Interviewer: This site on human Lamin tail domain-containing protein 1 mixes greasy side chains with polar amides and loop backbone. How can a nanobody cover the greasy parts while compensating the polar groups for the water they lose?

The target's LTD domain is: EVGQFTSSSLGDVEIAEVNVKGLFVKLINSSLDKEMAIGDHILQQNVNGQTISLYRFLPNIVMQANSTVTVWAAASEAKHQPPSDFLWKEQDKFRASPDCITILCKPNGQAIAWYTPIH

The starting nanobody is: QVQLQESGGGLVQAGGSLRLSCAASGRTFSINAMGWYRQAPGKEREFVATIFRSGITDYADSVKGRFTISRDNAKNTVYLQMNSLKPEDTAVYYCAASDFGDALPPSIMERMMAYWGQGTQVTVSS

In silico complex, binder last:
């Protein structure tokens, strides 16, 4: 009943977690020495072929080496505190169900990380 | 929405060639990937090939070197050139399309396909 997920990436930035209650999505930069520009990157979710949510980072956001970034849904009541914490007021909750695929993309649409159900 | 219509299926002898076409109509500006899947009687649907708006292609191992996917953007049409056909290629071939435009592992990409055609039969006789 509880869905299991795996995280994959082309580089050092991964989707570490989609919170099981849908309160946040956490990214991690696993590089020990390289920061990563994530400005204008897109975090999206897809269910049954349909894009159901799409969050775009503002320009000029950078993830430090060995750090995390969390995008909080409105239901979390978290504070917006860039560059580590971003409140997405327009989205009540993220989808955390086992039918959901979560993807981080460059501004041009290239997928660089995905969080997908195991089955 | 987007409607997909396959054509070009038929009966062909082993070793022969066939070209499938898939024409997209409707809101085609949102299509960023198109691909082919096939289903033989009694089997699960399997990935054949995908082409992305970028021009990147992906193929199932069983068809590499024999099948070529291509697209004509002016006609909103994708093609599957099938050479050196074998009896095990016999199946209904389905065209599919997604608004997601970059490569993911094939099983994940199949789940990203929002639009599906009705299928066209390919039969390869020995």
């Amino acid at each position: 009943e509880v869905g299991q997920f795996t995280s994959s990436s082309l580089g050092d930035v991964e989707i570490a977690e989609v919170n099981v209650k849908g309160l946040f999505v956490k990214l991690i930069n696993s590089s020990l020495d390289k920061e990563m520009a994530i400005g204008d990157h897109i975090l999206q979710q897809n269910v049954n072929g349909q894009t159901i949510s799409l969050y775009r980072f503002l320009p000029n956001i950078v993830m430090q080496a060995n750090s995390t970034v969390t995008v909080w849904a409105a239901a979390s009541e978290a504070k917006h505190q860039p560059p580590s914490d971003f409140l997405w007021k327009e989205q009540d909750k993220f989808r955390a169900s086992p039918d959901c695929i979560t993807i981080l993309c460059k501004p041009n649409g290239q997928a660089i990380a995905w969080y997908t159900p195991i089955h | 929405q987007v409607q997909l219509q396959e054509s070009g299926g038929g009966l062909v002898q082993a070793g022969g060639s066939l070209r499938l076409s898939c024409a997209a109509s409707g809101r085609t500006f949102s299509i960023n990937a198109m691909g082919w899947y096939r289903q033989a009687p009694g089997k699960e649907r399997e990935f054949v090939a995908t082409i992305f708006r970028s021009g990147i292609t992906d193929y199932a191992d069983s068809v590499k070197g024999r099948f070529t996917i291509s697209r004509d953007n002016a006609k909103n049409t994708v093609y599957l050139q099938m050479n050196s056909l074998k009896p095990e290629d016999t199946a209904v071939y389905y065209c599919a399309a997604s608004d997601f435009g970059d490569a993911l592992p094939p099983s994940i990409m199949e789940r990203m396909m929002a639009y599906w055609g009705q299928g066209t039969q390919v039969t390869v006789s020995s």

Designer: We can weigh that edit by edit. All structures and binding changes here come from a computer model, not from measurement. Numbering runs sequentially along each chain, with no antibody scheme.

Interviewer: Is M112L+A114G likely to make the binder stickier toward the target?

Designer: Yes, it is predicted to be slightly stickier, and it becomes the parent sequence, the base for further edits. In the binder's CDR3 loop, Leu112 rests against target Asn46, Ile101 and Ile103, as methionine does. Gly114 trades alanine's contact with target Gly49 for a backbone hydrogen bond to target Gln50, which binder Tyr115 now also engages. Binder Phe100 and Ile108 lose some packing, perhaps limiting the gain.

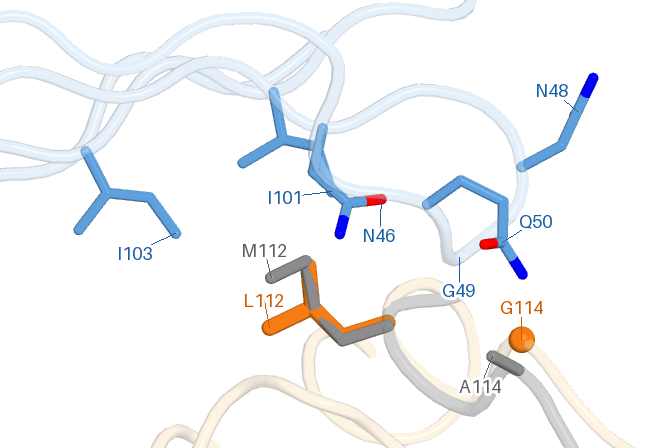
M112L+A114G near target Asn46, Gln50, Ile101 and Ile103, with old side chains gray, new ones orange and target residues blue. The close-ups each come from a single predicted structure, whose polar contacts are dashed; the text goes by what most predictions agree on, which may be fewer bonds.

Interviewer: Pick the word for the R53W+F100V+A103G+E110R variant's binding: stronger or weaker?

Designer: Stronger, by prediction, so all four edits join the parent sequence. Binder Phe100 spans target Gln44, Ile103 and Cys105, whereas valine keeps only Ile103. Gly103, unlike alanine, grazes target Leu10, Ala111 and Trp114, and binder Asp102 now bonds to that Ala111 backbone to backbone. Binder positions 53, in CDR2, and 110 make no lasting contact either way. Smaller side chains may let the loop settle closer, though no edit is isolated.

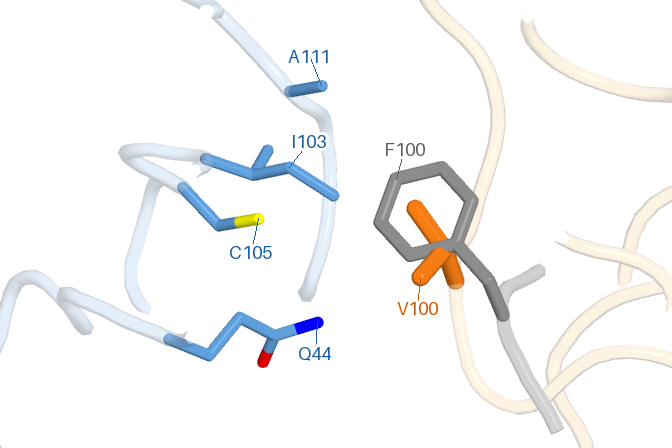
F100V beside target Gln44, Ile103, Cys105 and Ala111.

Interviewer: If you tried N32L+D99T, what would you anticipate?

Designer: Essentially no change in predicted binding, so the parent sequence stays. Leu32 in CDR1 gains a faint contact with target Gly109, and Thr99 in CDR3 hydrogen-bonds to target Thr51 just as aspartate does. New contacts from binder Ile108 and Arg111 bring no evident benefit.

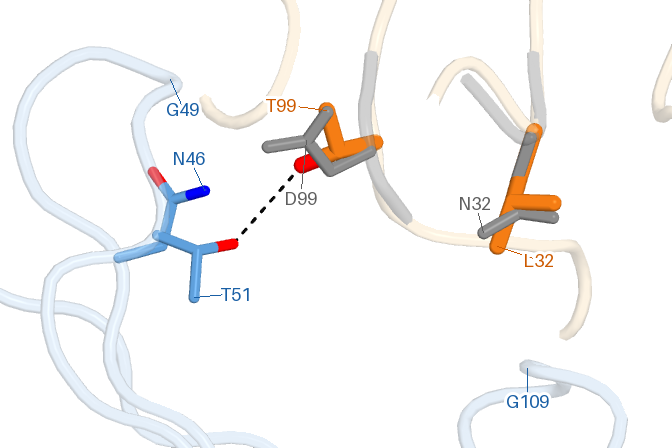
N32L+D99T with target Asn46, Gly49, Thr51 and Gly109.

Interviewer: Would you call G101T+G103I+P105F+I108S a stronger or weaker binder?

Designer: Far weaker in the model, with no reliable binding position, and it is dropped. In the parent sequence, the glycines skim the target, Pro105 lies against target Trp114, and Ile108 meets target Thr116. Adding bulk at close approaches while removing proline's rigidity and a greasy contact plausibly disrupts the loop's fit.

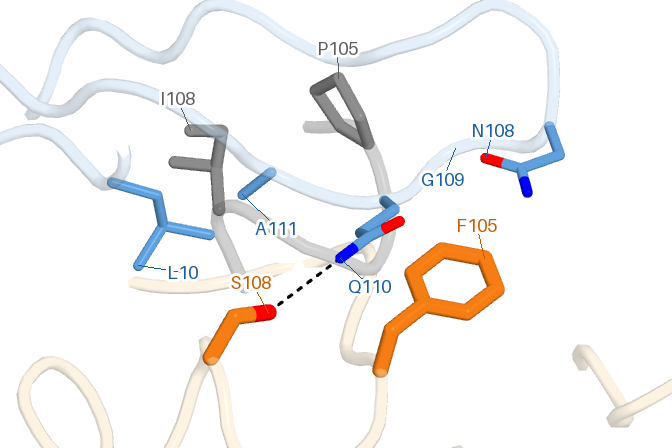
P105F+I108S, with the old binder overlaid on the new pose, near target Leu10 and Asn108 to Ala111.

Interviewer: Will M34V+D99T let the binder engage more strongly?

Designer: No, it is expected to bind about as strongly, and it is not kept. Binder position 34, in CDR1, has no stable contact as either residue, and Thr99 preserves the bond to target Thr51. Binder Arg111 gains a backbone bond to target Gly49, to little effect.

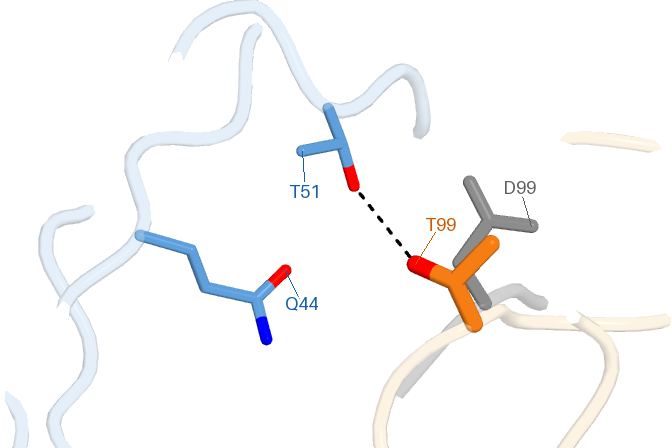
D99T beside target Gln44 and Thr51.

Interviewer: Is F29S+I56V likely to make it stickier?

Designer: No, predicted binding is about unchanged, and the parent sequence stands. Neither position 29 in CDR1 nor 56 in CDR2 holds the target, before or after. Backbone bonds from binder Arg111 and Gly114 to target Gly49 appear without shifting the outcome.

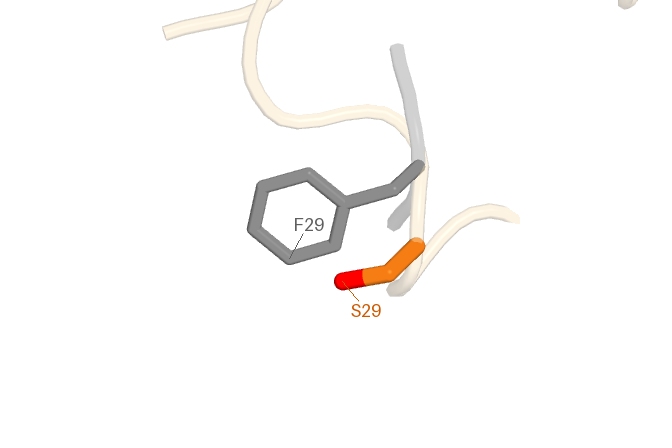
F29S, with no target residue near enough to draw.

Interviewer: Stronger or weaker for T57L+D99T?

Designer: Weaker, as computed, so it is set aside. Position 57 in CDR2 stays out of contact, while Thr99 bonds to target Asn46 instead of Thr51. Binder Ile31 gains packing against target Asn108 to Gln110, but binder Asp102 and Gly114 lose their backbone bonds, and binder Ile108 leaves target Thr116. That suggests a shift that costs CDR3 some of its hold.

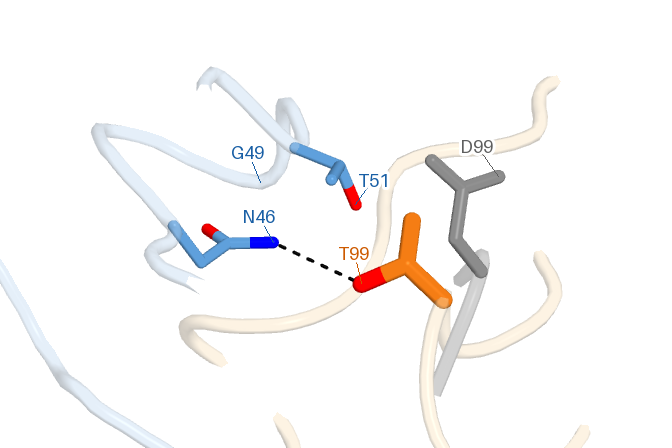
D99T among target Asn46, Gly49 and Thr51.

Interviewer: What would you anticipate from L104D+R111L?

Designer: A large predicted decline, with no dependable pose, so the parent sequence is retained. There, Leu104 covers target Ala111 and Trp114, while Arg111 lies along target Ile101 and Pro117. Burying aspartate's charge on a nonpolar patch is probably costly, and leucine lacks arginine's reach. Either could be responsible.

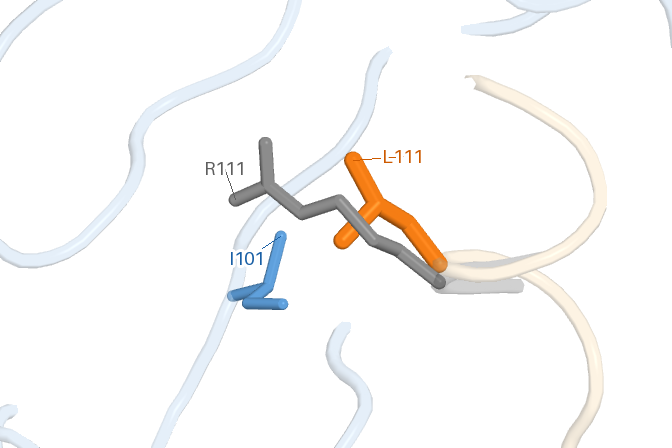
R111L near target Ile101, with the old binder overlaid on the new pose.

Interviewer: If L104F+G114A were made, would you call the result stronger or weaker?

Designer: Much weaker by prediction; its placement is uncertain, and it is discarded. Phenylalanine may fit poorly where leucine meets target Ala111 and Trp114, and alanine may disturb binder Gly114's bond to target Gln50. The starting binder accommodates Ala114, which casts suspicion on Phe104 without proving it.

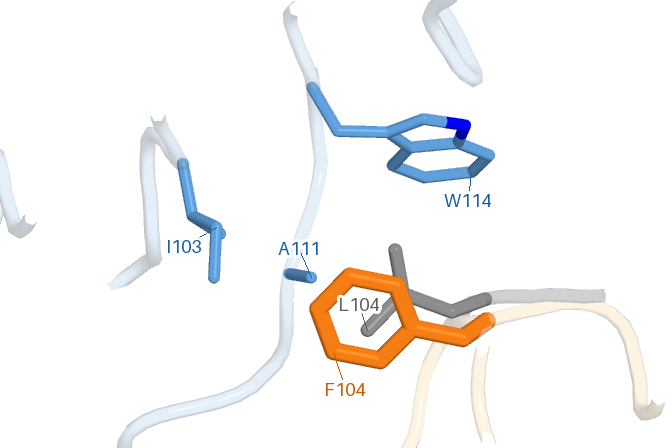
L104F with target Ile103, Ala111 and Trp114.

Interviewer: Will V100N+R111H engage the target more strongly?

Designer: No, far less strongly in the model, which finds no convincing arrangement, so neither edit stays. Asparagine puts a polar amide where valine touches target Ile103, and histidine shortens the side chain lying on target Ile101 and Pro117. Both plausibly erode nonpolar packing.

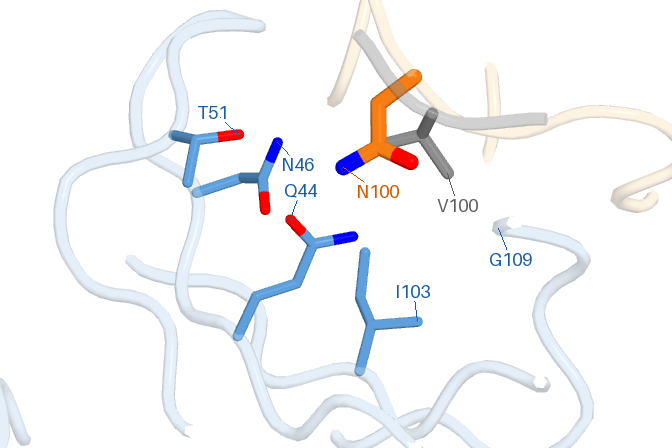
V100N near target Gln44, Asn46 and Ile103.

Interviewer: Is N32L+I56V likely to be stickier?

Designer: Yes, it is predicted to be stickier, and it becomes the parent sequence. Leu32 brushes target Gly109, where asparagine makes no regular contact, and binder position 56 remains off the interface. Each edit also appears in an earlier neutral pair, and the contacts don't explain this gain.

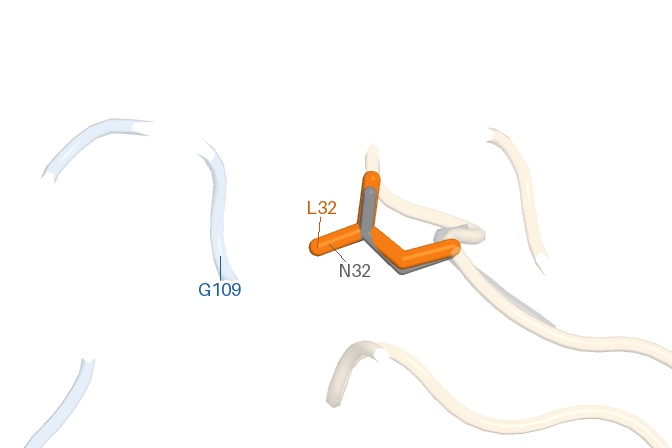
N32L beside target Gly109.

Interviewer: Which word fits D102F+G103A: stronger or weaker?

Designer: Weaker by a wide predicted margin, with no trustworthy pose, and it is not adopted. Binder Asp102 hydrogen-bonds to target Gln110 and pairs backbones with target Ala111. A phenyl ring offers no comparable polar partner, and a methyl at binder position 103 might add crowding, although the starting binder tolerates it.

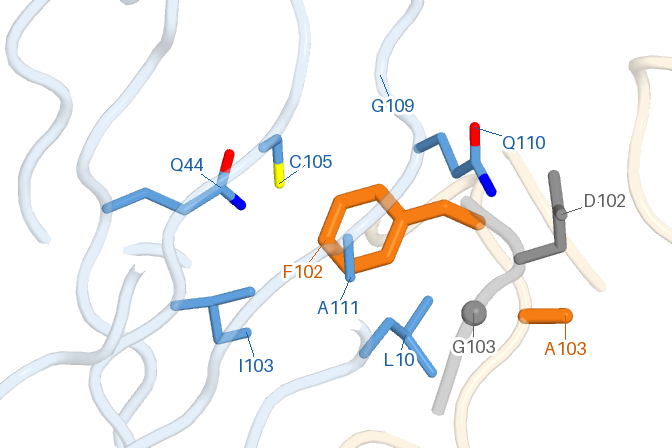
D102F+G103A near target Leu10, Gln110 and Ala111.

Interviewer: What outcome would you anticipate for V100L+G101L?

Designer: A steep computed decline, with no settled placement, so the parent sequence holds. Its Val100 contacts target Ile103, and its Gly101 bonds backbone to backbone with target Gly109. A side chain at 101 may obstruct that approach. Size alone is a poorer explanation at 100, where the starting binder carries phenylalanine.

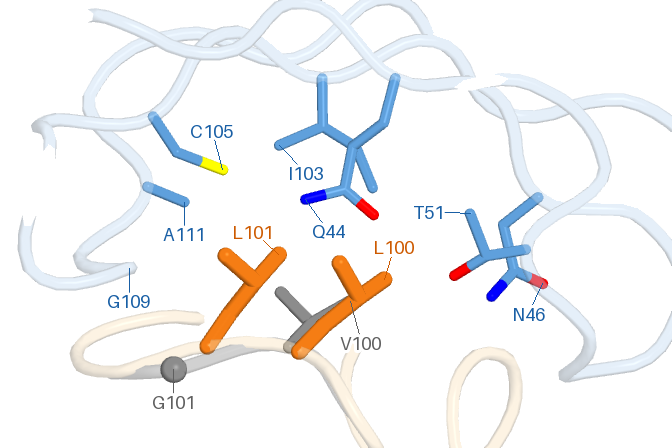
V100L+G101L near target Ile103, Cys105 and Gly109.

Interviewer: Would G103F+P105I make a stronger or weaker binder?

Designer: A far weaker one is predicted, its pose uncertain, and it is dropped. Binder Gly103 lies close to target Leu10, Ala111 and Trp114, perhaps leaving no room for a ring. Isoleucine also replaces the proline resting on that tryptophan, and may loosen the loop's shape.

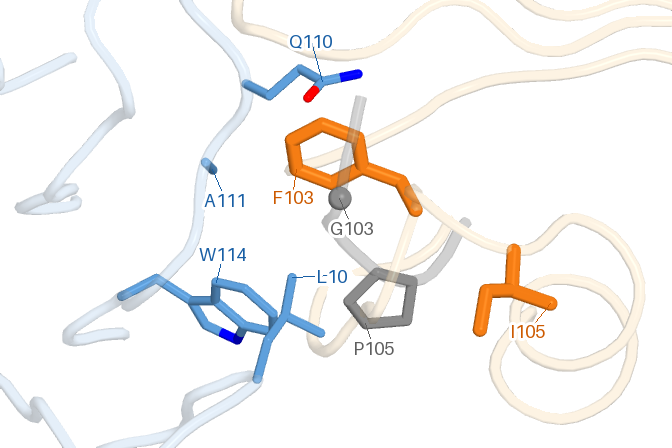
G103F+P105I with target Leu10, Gln110, Ala111 and Trp114.

Interviewer: Will D99M+G101N let it engage more strongly?

Designer: No, much less strongly as modelled, and it is not carried forward. Met99 loses aspartate's light contact with target Gln44 and Thr51. Yet Asn101 keeps the backbone bond to target Gly109, packs against it, and adds a bond to target Asn108's backbone. These contacts don't explain so large a loss; backbone strain from replacing glycine is one possibility.

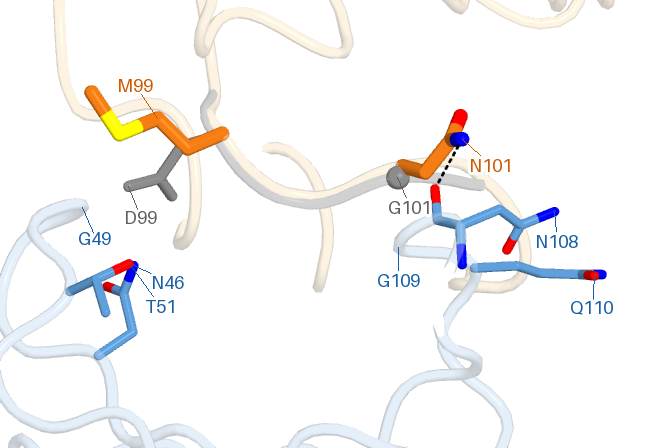
D99M+G101N near target Thr51, Asn108 and Gly109.

Interviewer: Is F29S+D99T likely to make the binder stickier?

Designer: Yes, stickier by prediction, and both edits enter the parent sequence. Thr99 hydrogen-bonds to target Thr51, which aspartate only grazes in this background, while binder position 29 remains out of contact. The bond may help, but D99T also appears in neutral and worse variants, so any benefit seems to depend on context.

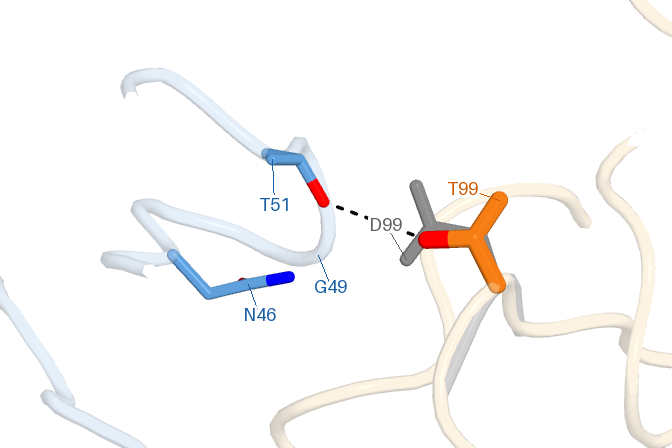
D99T with target Asn46, Gly49 and Thr51.

Interviewer: Which design comes out best overall?

Designer: That one, predicted to bind far better than the start, with a confidently modelled interface. It carries F29S+N32L+R53W+I56V+D99T+F100V+A103G+E110R+M112L+A114G.

Its sequence is: QVQLQESGGGLVQAGGSLRLSCAASGRTSSILAMGWYRQAPGKEREFVATIFWSGVTDYADSVKGRFTISRDNAKNTVYLQMNSLKPEDTAVYYCAASTVGDGLPPSIMRRLMGYWGQGTQVTVSS

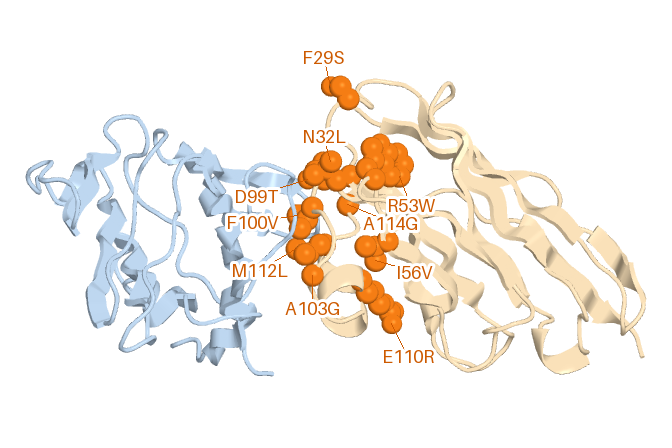
The final complex, with the target pale blue, the binder pale orange and side chains that differ from the start as orange spheres.

Interviewer: So what does this target want from a binder?

Designer: The predictions favor a close-fitting CDR3 with moderately sized nonpolar side chains: Val100 and Leu112 over target Ile103, Leu104 and Pro105 on target Trp114, and Ile108 on target Thr116. The binder's long Arg111 joins Leu112 in covering target Ile101.

Around that packing, they favor backbone hydrogen bonds from binder Gly101, Asp102, Arg111 and Gly114 to target Gly109, Ala111, Gly49 and Gln50, respectively. The binder's hydroxyl-bearing Thr99 and Tyr115 suit target Thr51 and Gln50.

They disfavor variants with bulk at binder positions 101 or 103, a ring at 102, charge or a ring at 104, a polar residue at 100, or replacements for Pro105 or Arg111. Those edits all come in combinations, so each warning is an inference. Overall, the predictions reward preserving the loop's snug fit more than simply adding contacts.